User: A tryptophan on a target helix stands out at this site. The target is an alpha/beta fold hydrolase from Pseudonocardiaceae, possibly just one domain.

Target sequence: MAGEVMATDGVLLQVHESGRRGGPTVVCVHGYPDDHTAWGGVAAELAPRYHVVSFDVRGAGGSGQPRNRAAYRLDQLAADLTAVIDAASPDRSVHLLAHDWGAIQVWHALTGESLRAATSALRRARRREISDVRPSPQRHRAR

Starting minibinder: MRRRRLHPDDPPPDLSDPSPHVYEYPPEDGSEPQPVILIGADGSRRVSAAARRAAQREAVRVLLR

The two are predicted to dock like this:
């Protein structure tokens, strides 16, 4: 099923659930420039045993895409993740599965720290492809 | 949300390594720790996609144990 979760600043996040609703929950967090569909194969493999939850991070997929760059700070992304977890599994802790930019978000959410070294390596690779990694209006939906 | 913060003394993951990075996040209620699996990216084109799929399969194996 698909649903909506309201973030602390009013942005609507699109949440997708599949698998065994009574089972333990895995929340999947995609990276750049993906959306929740990056987890489709994983969700299919886990579905017989797990309640699988994925969502479109703000600026991606069907989720809200605020124009203000400050709306994409790691603290706000952590609050988004918290809101999704609280909605999907209010009474039980969850497994977290994340890749790329999603892994940076999850680490920050759990530790309060930034993975700047990994982010710098990713930015360097993208600059070599003549792409500007700074957030811009063209990058709202990709985040 | 009923999760607890990972201890900051753990070394941060090297996300340029696409292999899964597995951590345990002990719940406040004393139940068994829940795996947290972080998959990195190398920024490469096709090789990155293949490495990502391999890391995803390994993460599935961890969760299905």
């Amino acid at each position: 099923m698909a649903g909506e979760v309201m973030a602390t600043d009013g942005v609507l996040l699109q949440v997708h659930e599949s698998g065994r609703r009574g089972g333990p929950t895995v929340v999947c967090v995609h990276g750049y420039p993906d959306d929740h569909t990056a987890w489709g194969g994983v969700a299919a493999e886990l579905a017989p045993r797990y309640h699988v939850v994925s969502f479109d991070v703000r600026g991606a997929g069907g989720s809200g895409q605020p124009r203000n760059r400050a709306a994409y700070r790691l603290d706000q992304l952590a609050a988004d993740l918290t809101a999704v977890i609280d909605a999907a599994s209010p009474d039980r802790s969850v497994h977290l599965l994340a890749h790329d930019w999603g892994a940076i978000q999850v680490w920050h959410a759990l530790t309060g720290e930034s993975l700047r070294a990994a982010t710098s390596a990713l930015r360097r690779a993208r600059r070599r492809e003549i792409s500007d990694v700074r957030p811009s209006p063209q990058r709202h939906r990709a985040r | 949300m009923r999760r607890r913060r990972l201890h900051p003394d753990d070394p941060p993951p090297d996300l340029s390594d696409p292999s899964p990075h597995v951590y345990e996040y002990p719940p406040e209620d004393g139940s068994e720790p829940q795996p947290v699996i972080l998959i990195g990216a190398d920024g490469s084109r096709r090789v990155s996609a293949a490495a990502r799929r391999a890391a995803q399969r390994e993460a599935v194996r961890v969760l299905l144990r």

How do they meet?

Reply: The binder's early loop gathers around target Trp107, its second strand pairs with target Leu96 to Asp100, and its helix lies against target Val42, Leu46 and Tyr50. All structures and binding changes here are computed rather than measured.

User: Binder Pro12 rests on target Trp107, while binder Asp42 has no steady contact. Is p.Pro12Met/p.Asp42Leu a tighter or looser binder?

Reply: Tighter, by prediction, so it becomes the parent sequence. Met12 reaches target Ile104 as well as Trp107, and Leu42 meets target Trp101 and Ile104. Covering this hydrophobic patch probably helps, though either mutation could be responsible.

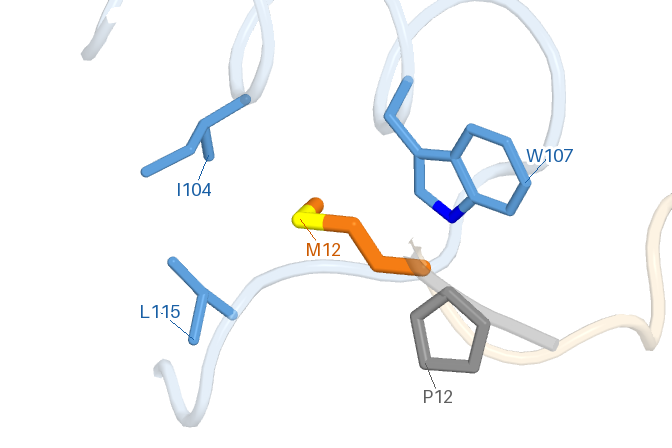
The p.Pro12Met site near target Ile104 and Trp107, with the old side chain gray, the new one orange and target residues blue. Here and below, any dashes link polar atoms that lie close in one sampled model; the description keeps to bonds found in a majority of the models.

User: Binder Pro27 touches target Ser93; Ile39 touches target His99 and pairs with the Ala98 and Asp100 backbones. Would p.Pro27Lys/p.Ile39Phe tighten or loosen the grip?

Reply: Loosen it, in the model. Lys27 only grazes Ser93. Phe39 adds target Trp39 and Leu97, but binder Gln56 loses that tryptophan, so the ring may crowd its neighbor.

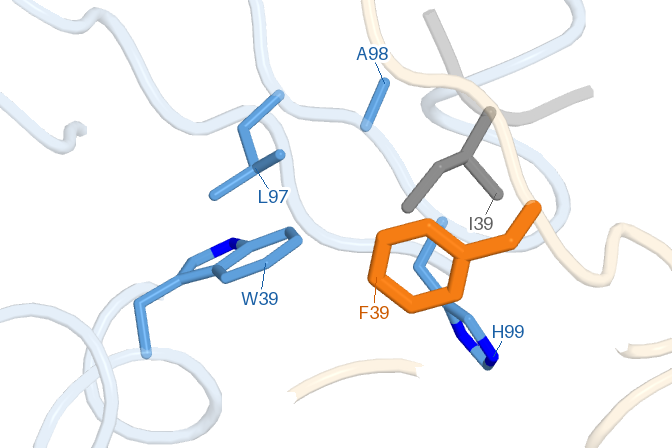
The p.Ile39Phe site with target Trp39, Leu97 and His99.

User: Binder Leu38 nestles against target Ala103, Val106 and Trp107, and Ala41 against target Asp100. Is p.Leu38Trp/p.Ala41Val positive, negative or null for affinity?

Reply: Negative, as predicted. The binder shifts, Trp38 trades those helix contacts for target Leu96 and Leu97, and Val41 loses Asp100. Tryptophan may be too bulky for leucine's niche.

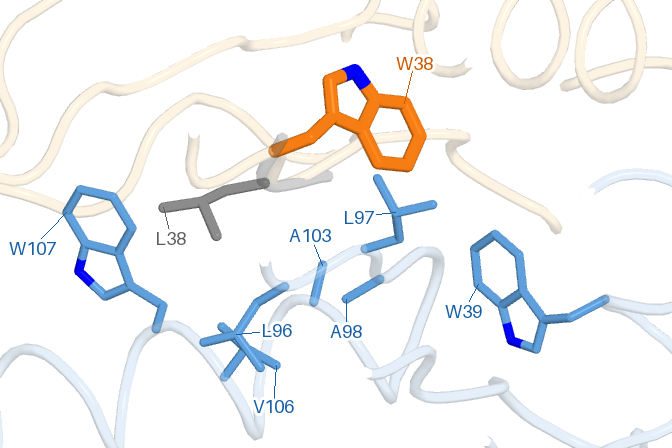
The p.Leu38Trp site with target Leu97, Val106 and Trp107.

User: Beside that leucine, binder Ile37 lies on target Leu97 and pairs with the Leu96 and Ala98 backbones. Would p.Ile37Val/p.Leu38Asn make binding worse or better?

Reply: Far worse, computationally, with no reliable placement of the binder. Polar asparagine plausibly suits the greasy niche poorly, although the smaller valine may contribute.

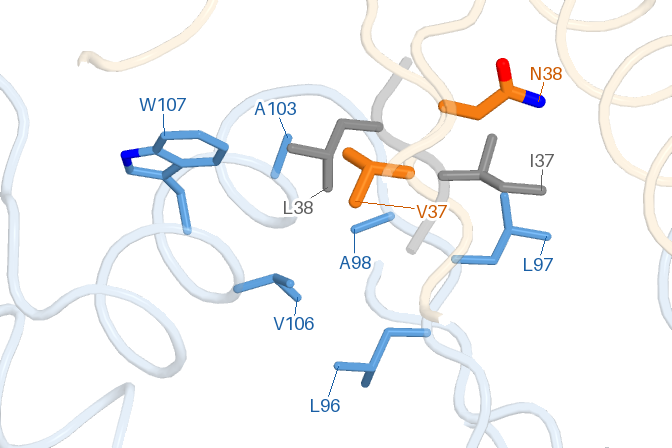
The p.Ile37Val/p.Leu38Asn sites laid onto the parent's pose, by target Leu97 and Trp107.

User: Binder Pro11 grazes target Trp107, Pro35 touches target His95 and pairs with Leu96, and Leu38 fills its niche. Does binding get worse or better with p.Pro11Trp/p.Pro35Phe/p.Leu38His?

Reply: Much worse, the model suggests, and the pose is again uncertain. A polar ring replacing Leu38 is one suspect, but the mutations cannot be separated.

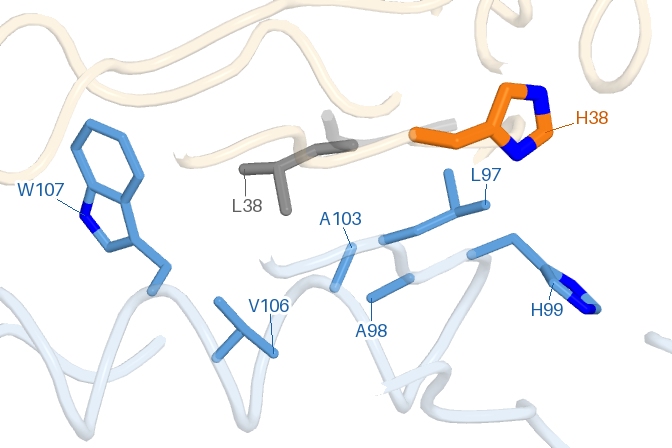
The p.Leu38His site laid onto the parent's pose, by target Ala103, Val106 and Trp107.

User: Binder Ile39 touches target His99, while Gln56 touches target Trp39 and Val42 and hydrogen-bonds to the Ala38 backbone. Is binding better after p.Ile39Gln/p.Gln56Tyr, or not?

Reply: No, it is predicted to be far worse. Gln39 keeps isoleucine's contacts, and Tyr56 adds His99 but drops the Ala38 bond. Losing that bond, or partly burying a polar amide at 39, may be costly.

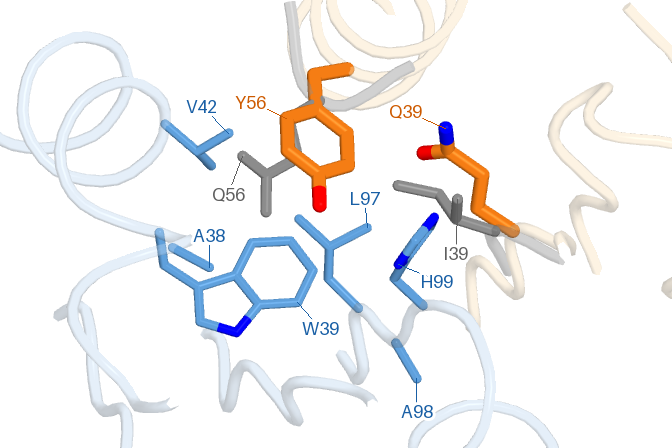
The p.Ile39Gln/p.Gln56Tyr sites with target Ala38, Trp39 and His99.

User: Binder Arg65 has no lasting contact, unlike Leu38 against the target's Trp107 helix. Is p.Leu38Tyr/p.Arg65Tyr tighter or looser?

Reply: Far looser in the prediction, with no dependable pose. Every Leu38 replacement comes with other mutations, but together they suggest that the niche prefers a medium-sized aliphatic side chain.

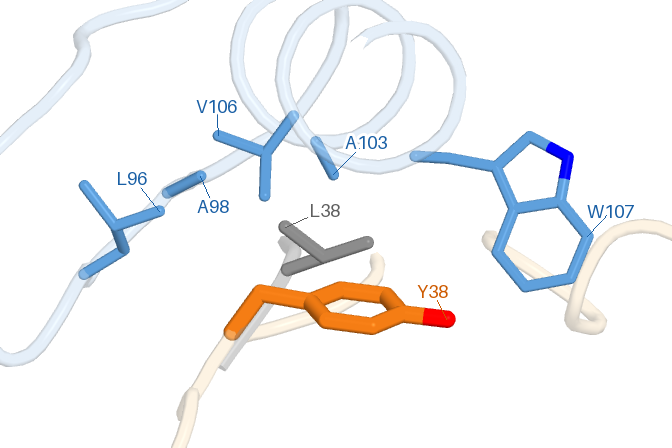
The p.Leu38Tyr site with target Ala103, Val106 and Trp107.

User: Binder Met12 covers target Ile104 and Trp107, and Ala41 adjoins target Asp100. What would p.Met12Asn/p.Ala41Glu do to the grip?

Reply: Loosen it greatly, by computation. The binder moves, Asn12 loses Ile104, and Glu41 brings negative charge close to Asp100. Repulsion and reduced hydrophobic cover probably both hurt.

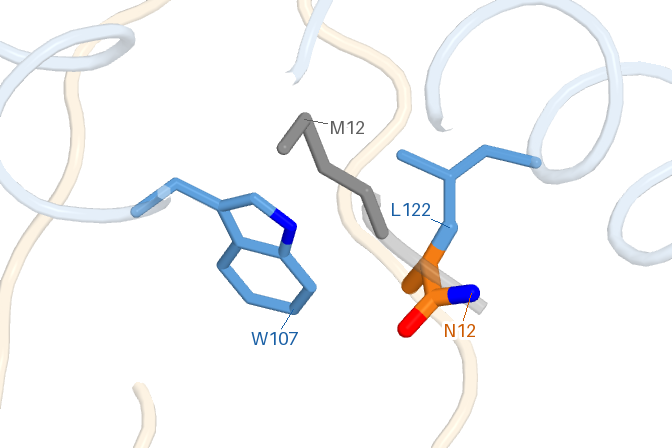
The p.Met12Asn site near target Trp107, with the parent laid onto the mutant's pose.

User: Binder Asp10 leans on target Trp107, and Ile39 on target His99. How does p.Asp10Asn/p.Ile39Val rate for affinity?

Reply: Negative, the model says. Asn10 only brushes Trp107, and Val39 rests on target Leu97 instead. Binder residues 35 and 37 lose backbone bonds, suggesting that the strand pairing frays.

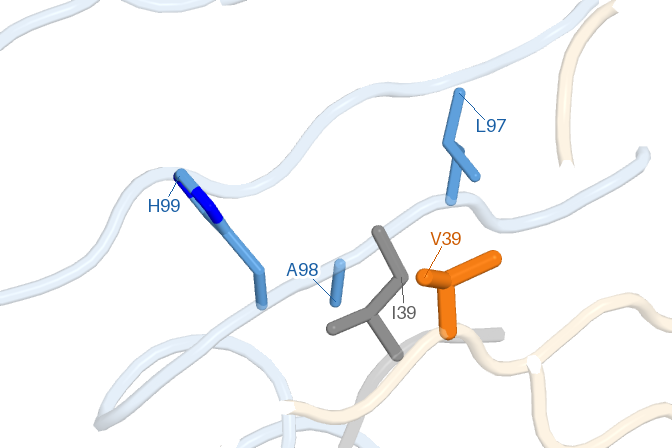
The p.Ile39Val site with target Leu97, Ala98 and His99.

User: Binder Tyr25 hydrogen-bonds to the target's Val94 backbone, and Pro35 sits on target His95. Would p.Tyr25Arg/p.Pro35Arg make binding worse or better?

Reply: Better, as modelled, and this mutant becomes the parent sequence. Arg25 lies against target Leu110, and binder Gln34 takes over the Val94 bond. Arg35 adds a backbone hydrogen bond to His95. Unlike proline, it has a backbone NH to donate, which may help.

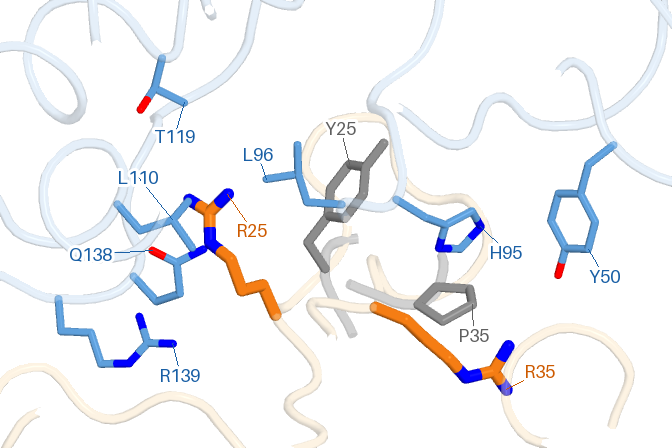
The p.Tyr25Arg/p.Pro35Arg sites with target His95, Leu96 and Leu110.

User: Binder Asp29 skims target Arg92 and Ser93, while Ile37 covers target Leu97. Does binding get worse or better with p.Asp29Asn/p.Ile37Arg?

Reply: Much worse, by prediction. Asn29 has no steady partner, and the strand slides, pairing Arg37 with target Val94 and Leu96. A charged side chain probably sits poorly on Leu97.

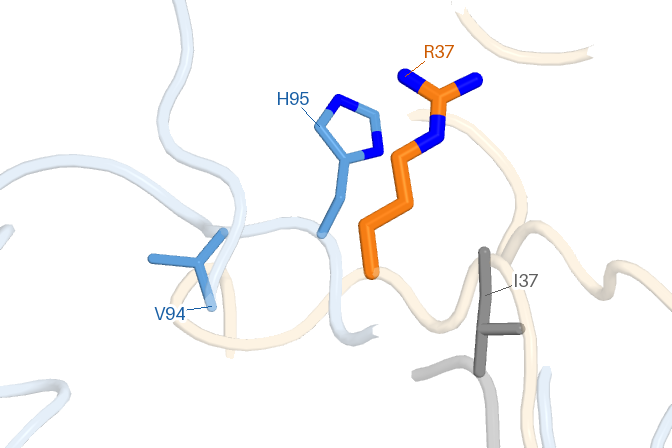
The p.Ile37Arg site near target Val94 and His95, with the parent laid onto the mutant's pose.

User: Binder Gln34 touches target Ser93 and bonds to Val94, while Gly43 makes no regular contact. Is binding better after p.Gln34Leu/p.Gly43Ala?

Reply: Not better; predicted binding is about the same, and the parent stays. The pose shifts, Leu34 keeps only Ser93, and Ala43 remains unengaged. The Val94 bond seems dispensable.

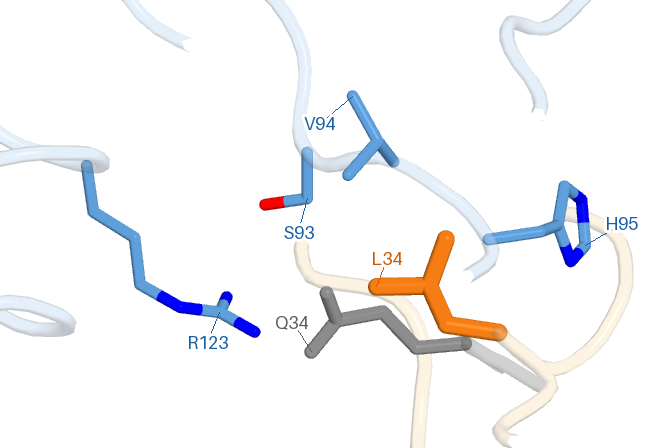
The p.Gln34Leu site with target Ser93, Val94 and His95.

User: Binder Ile37 lies on target Leu97, Ser44 has no stable partner, and Arg45 grazes target Tyr32 and Pro33. Is p.Ile37Lys/p.Ser44Asn/p.Arg45Trp tighter or looser?

Reply: Far looser, computationally. In a shifted pose, Lys37 leaves Leu97 for target His95 and loses the Ala98 pairing. Asn44 and Trp45 only skim the area around target Asp100. Charge at 37 is again the likely problem.

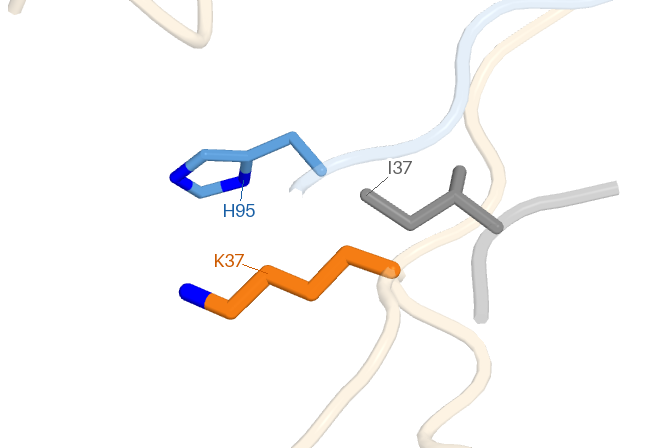
The p.Ile37Lys site near target His95, with the parent laid onto the mutant's pose.

User: Binder Pro20, Pro26 and Pro27 have no steady target contacts. Would p.Pro20Val/p.Pro26Glu/p.Pro27Ala tighten or loosen the grip?

Reply: Tighten it, the model predicts, making this the parent sequence. Only Ala27 even brushes the target, at Ser93. Elsewhere, binder Arg35 gains a hydrogen bond to target Tyr50 but nears the like-charged Arg49. The contacts do not clearly explain the gain.

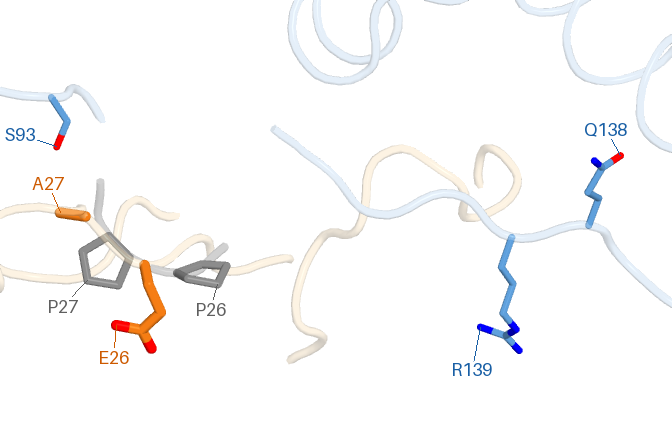
The p.Pro26Glu/p.Pro27Ala sites with target Ser93, Gln138 and Arg139.

User: Binder Arg35 now engages target Tyr50 and His95, with Ile37 still on target Leu97. Is p.Arg35Phe/p.Ile37Trp positive, negative or null?

Reply: Strongly negative for predicted affinity. Phe35 loses the Tyr50 bond, yet both residues keep their backbone pairing and Trp37 still touches Leu97. Bulk may matter, but the contacts hardly account for so large a drop.

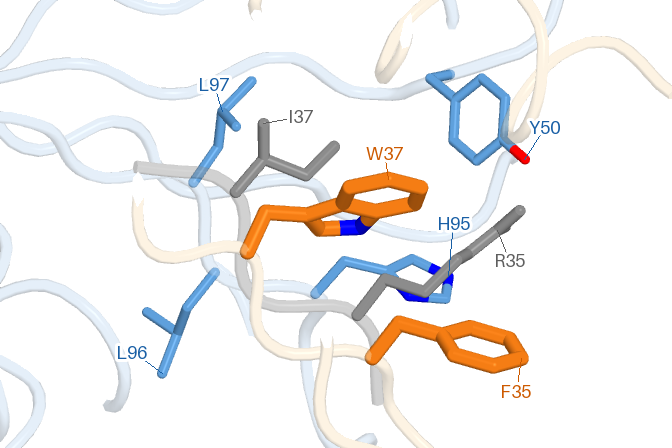
The p.Arg35Phe/p.Ile37Trp sites with target Tyr50, His95 and Leu97.

User: Binder Met12 spans target Ile104 and Trp107, and Ala41 now only grazes target Asp100. Would p.Met12Leu/p.Ala41Phe make binding worse or better?

Reply: Worse, as computed. Leu12 loses Ile104, perhaps lacking methionine's reach. Phe41 meets target His99 and Asp100, but binder Leu42 loses target Trp101, so the ring may disturb this loop.

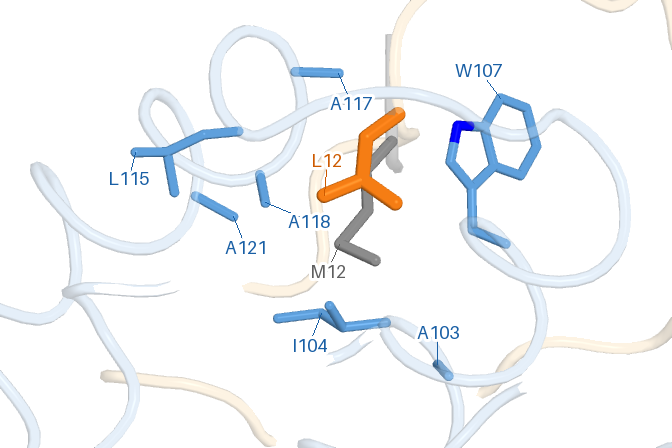
The p.Met12Leu site with target Ile104 and Trp107.

User: Which design comes out best overall?

Reply: The one combining p.Pro12Met/p.Asp42Leu, p.Tyr25Arg/p.Pro35Arg and p.Pro20Val/p.Pro26Glu/p.Pro27Ala. It is predicted to bind far better than the start, with a confidently modelled interface.

Final sequence: MRRRRLHPDDPMPDLSDPSVHVYEREAEDGSEPQRVILIGALGSRRVSAAARRAAQREAVRVLLR

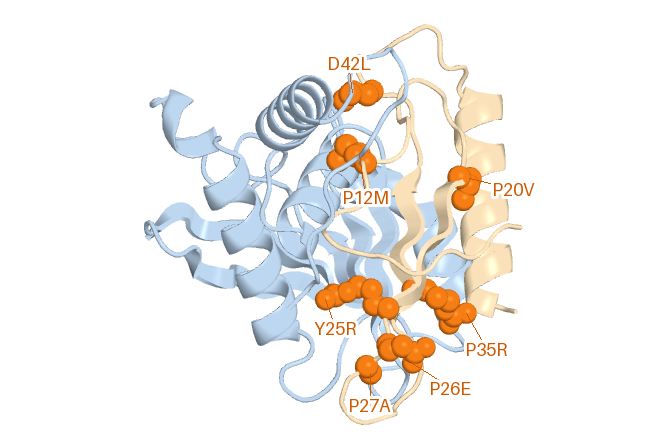
The final complex, with the target pale blue, the binder pale orange and side chains differing from the start as orange spheres.

User: What does this target want from a binder?

Reply: The predictions favor a strand paired with target Leu96 to Asp100, carrying medium-sized aliphatic side chains: Ile37 on Leu97, Leu38 against Ala103, Val106 and Trp107, and Ile39 on His99. They favor hydrophobic binder Met12 and Leu42 over the target's Trp101, Ile104 and Trp107 patch, and Arg35 bonding to target His95 and Tyr50. The binder helix keeps Arg52 salt-bridged to target Asp34, Gln56 bonded to target Ala38, and Val60, Leu63 and Leu64 along target Val42, Leu46 and Tyr50, though only Gln56 is varied there.

They disfavor charge at binder 37, polar or aromatic residues at 38 and 39, and bulk or negative charge at 41, beside target Asp100. Since every mutant combines mutations, each single-position preference remains an inference.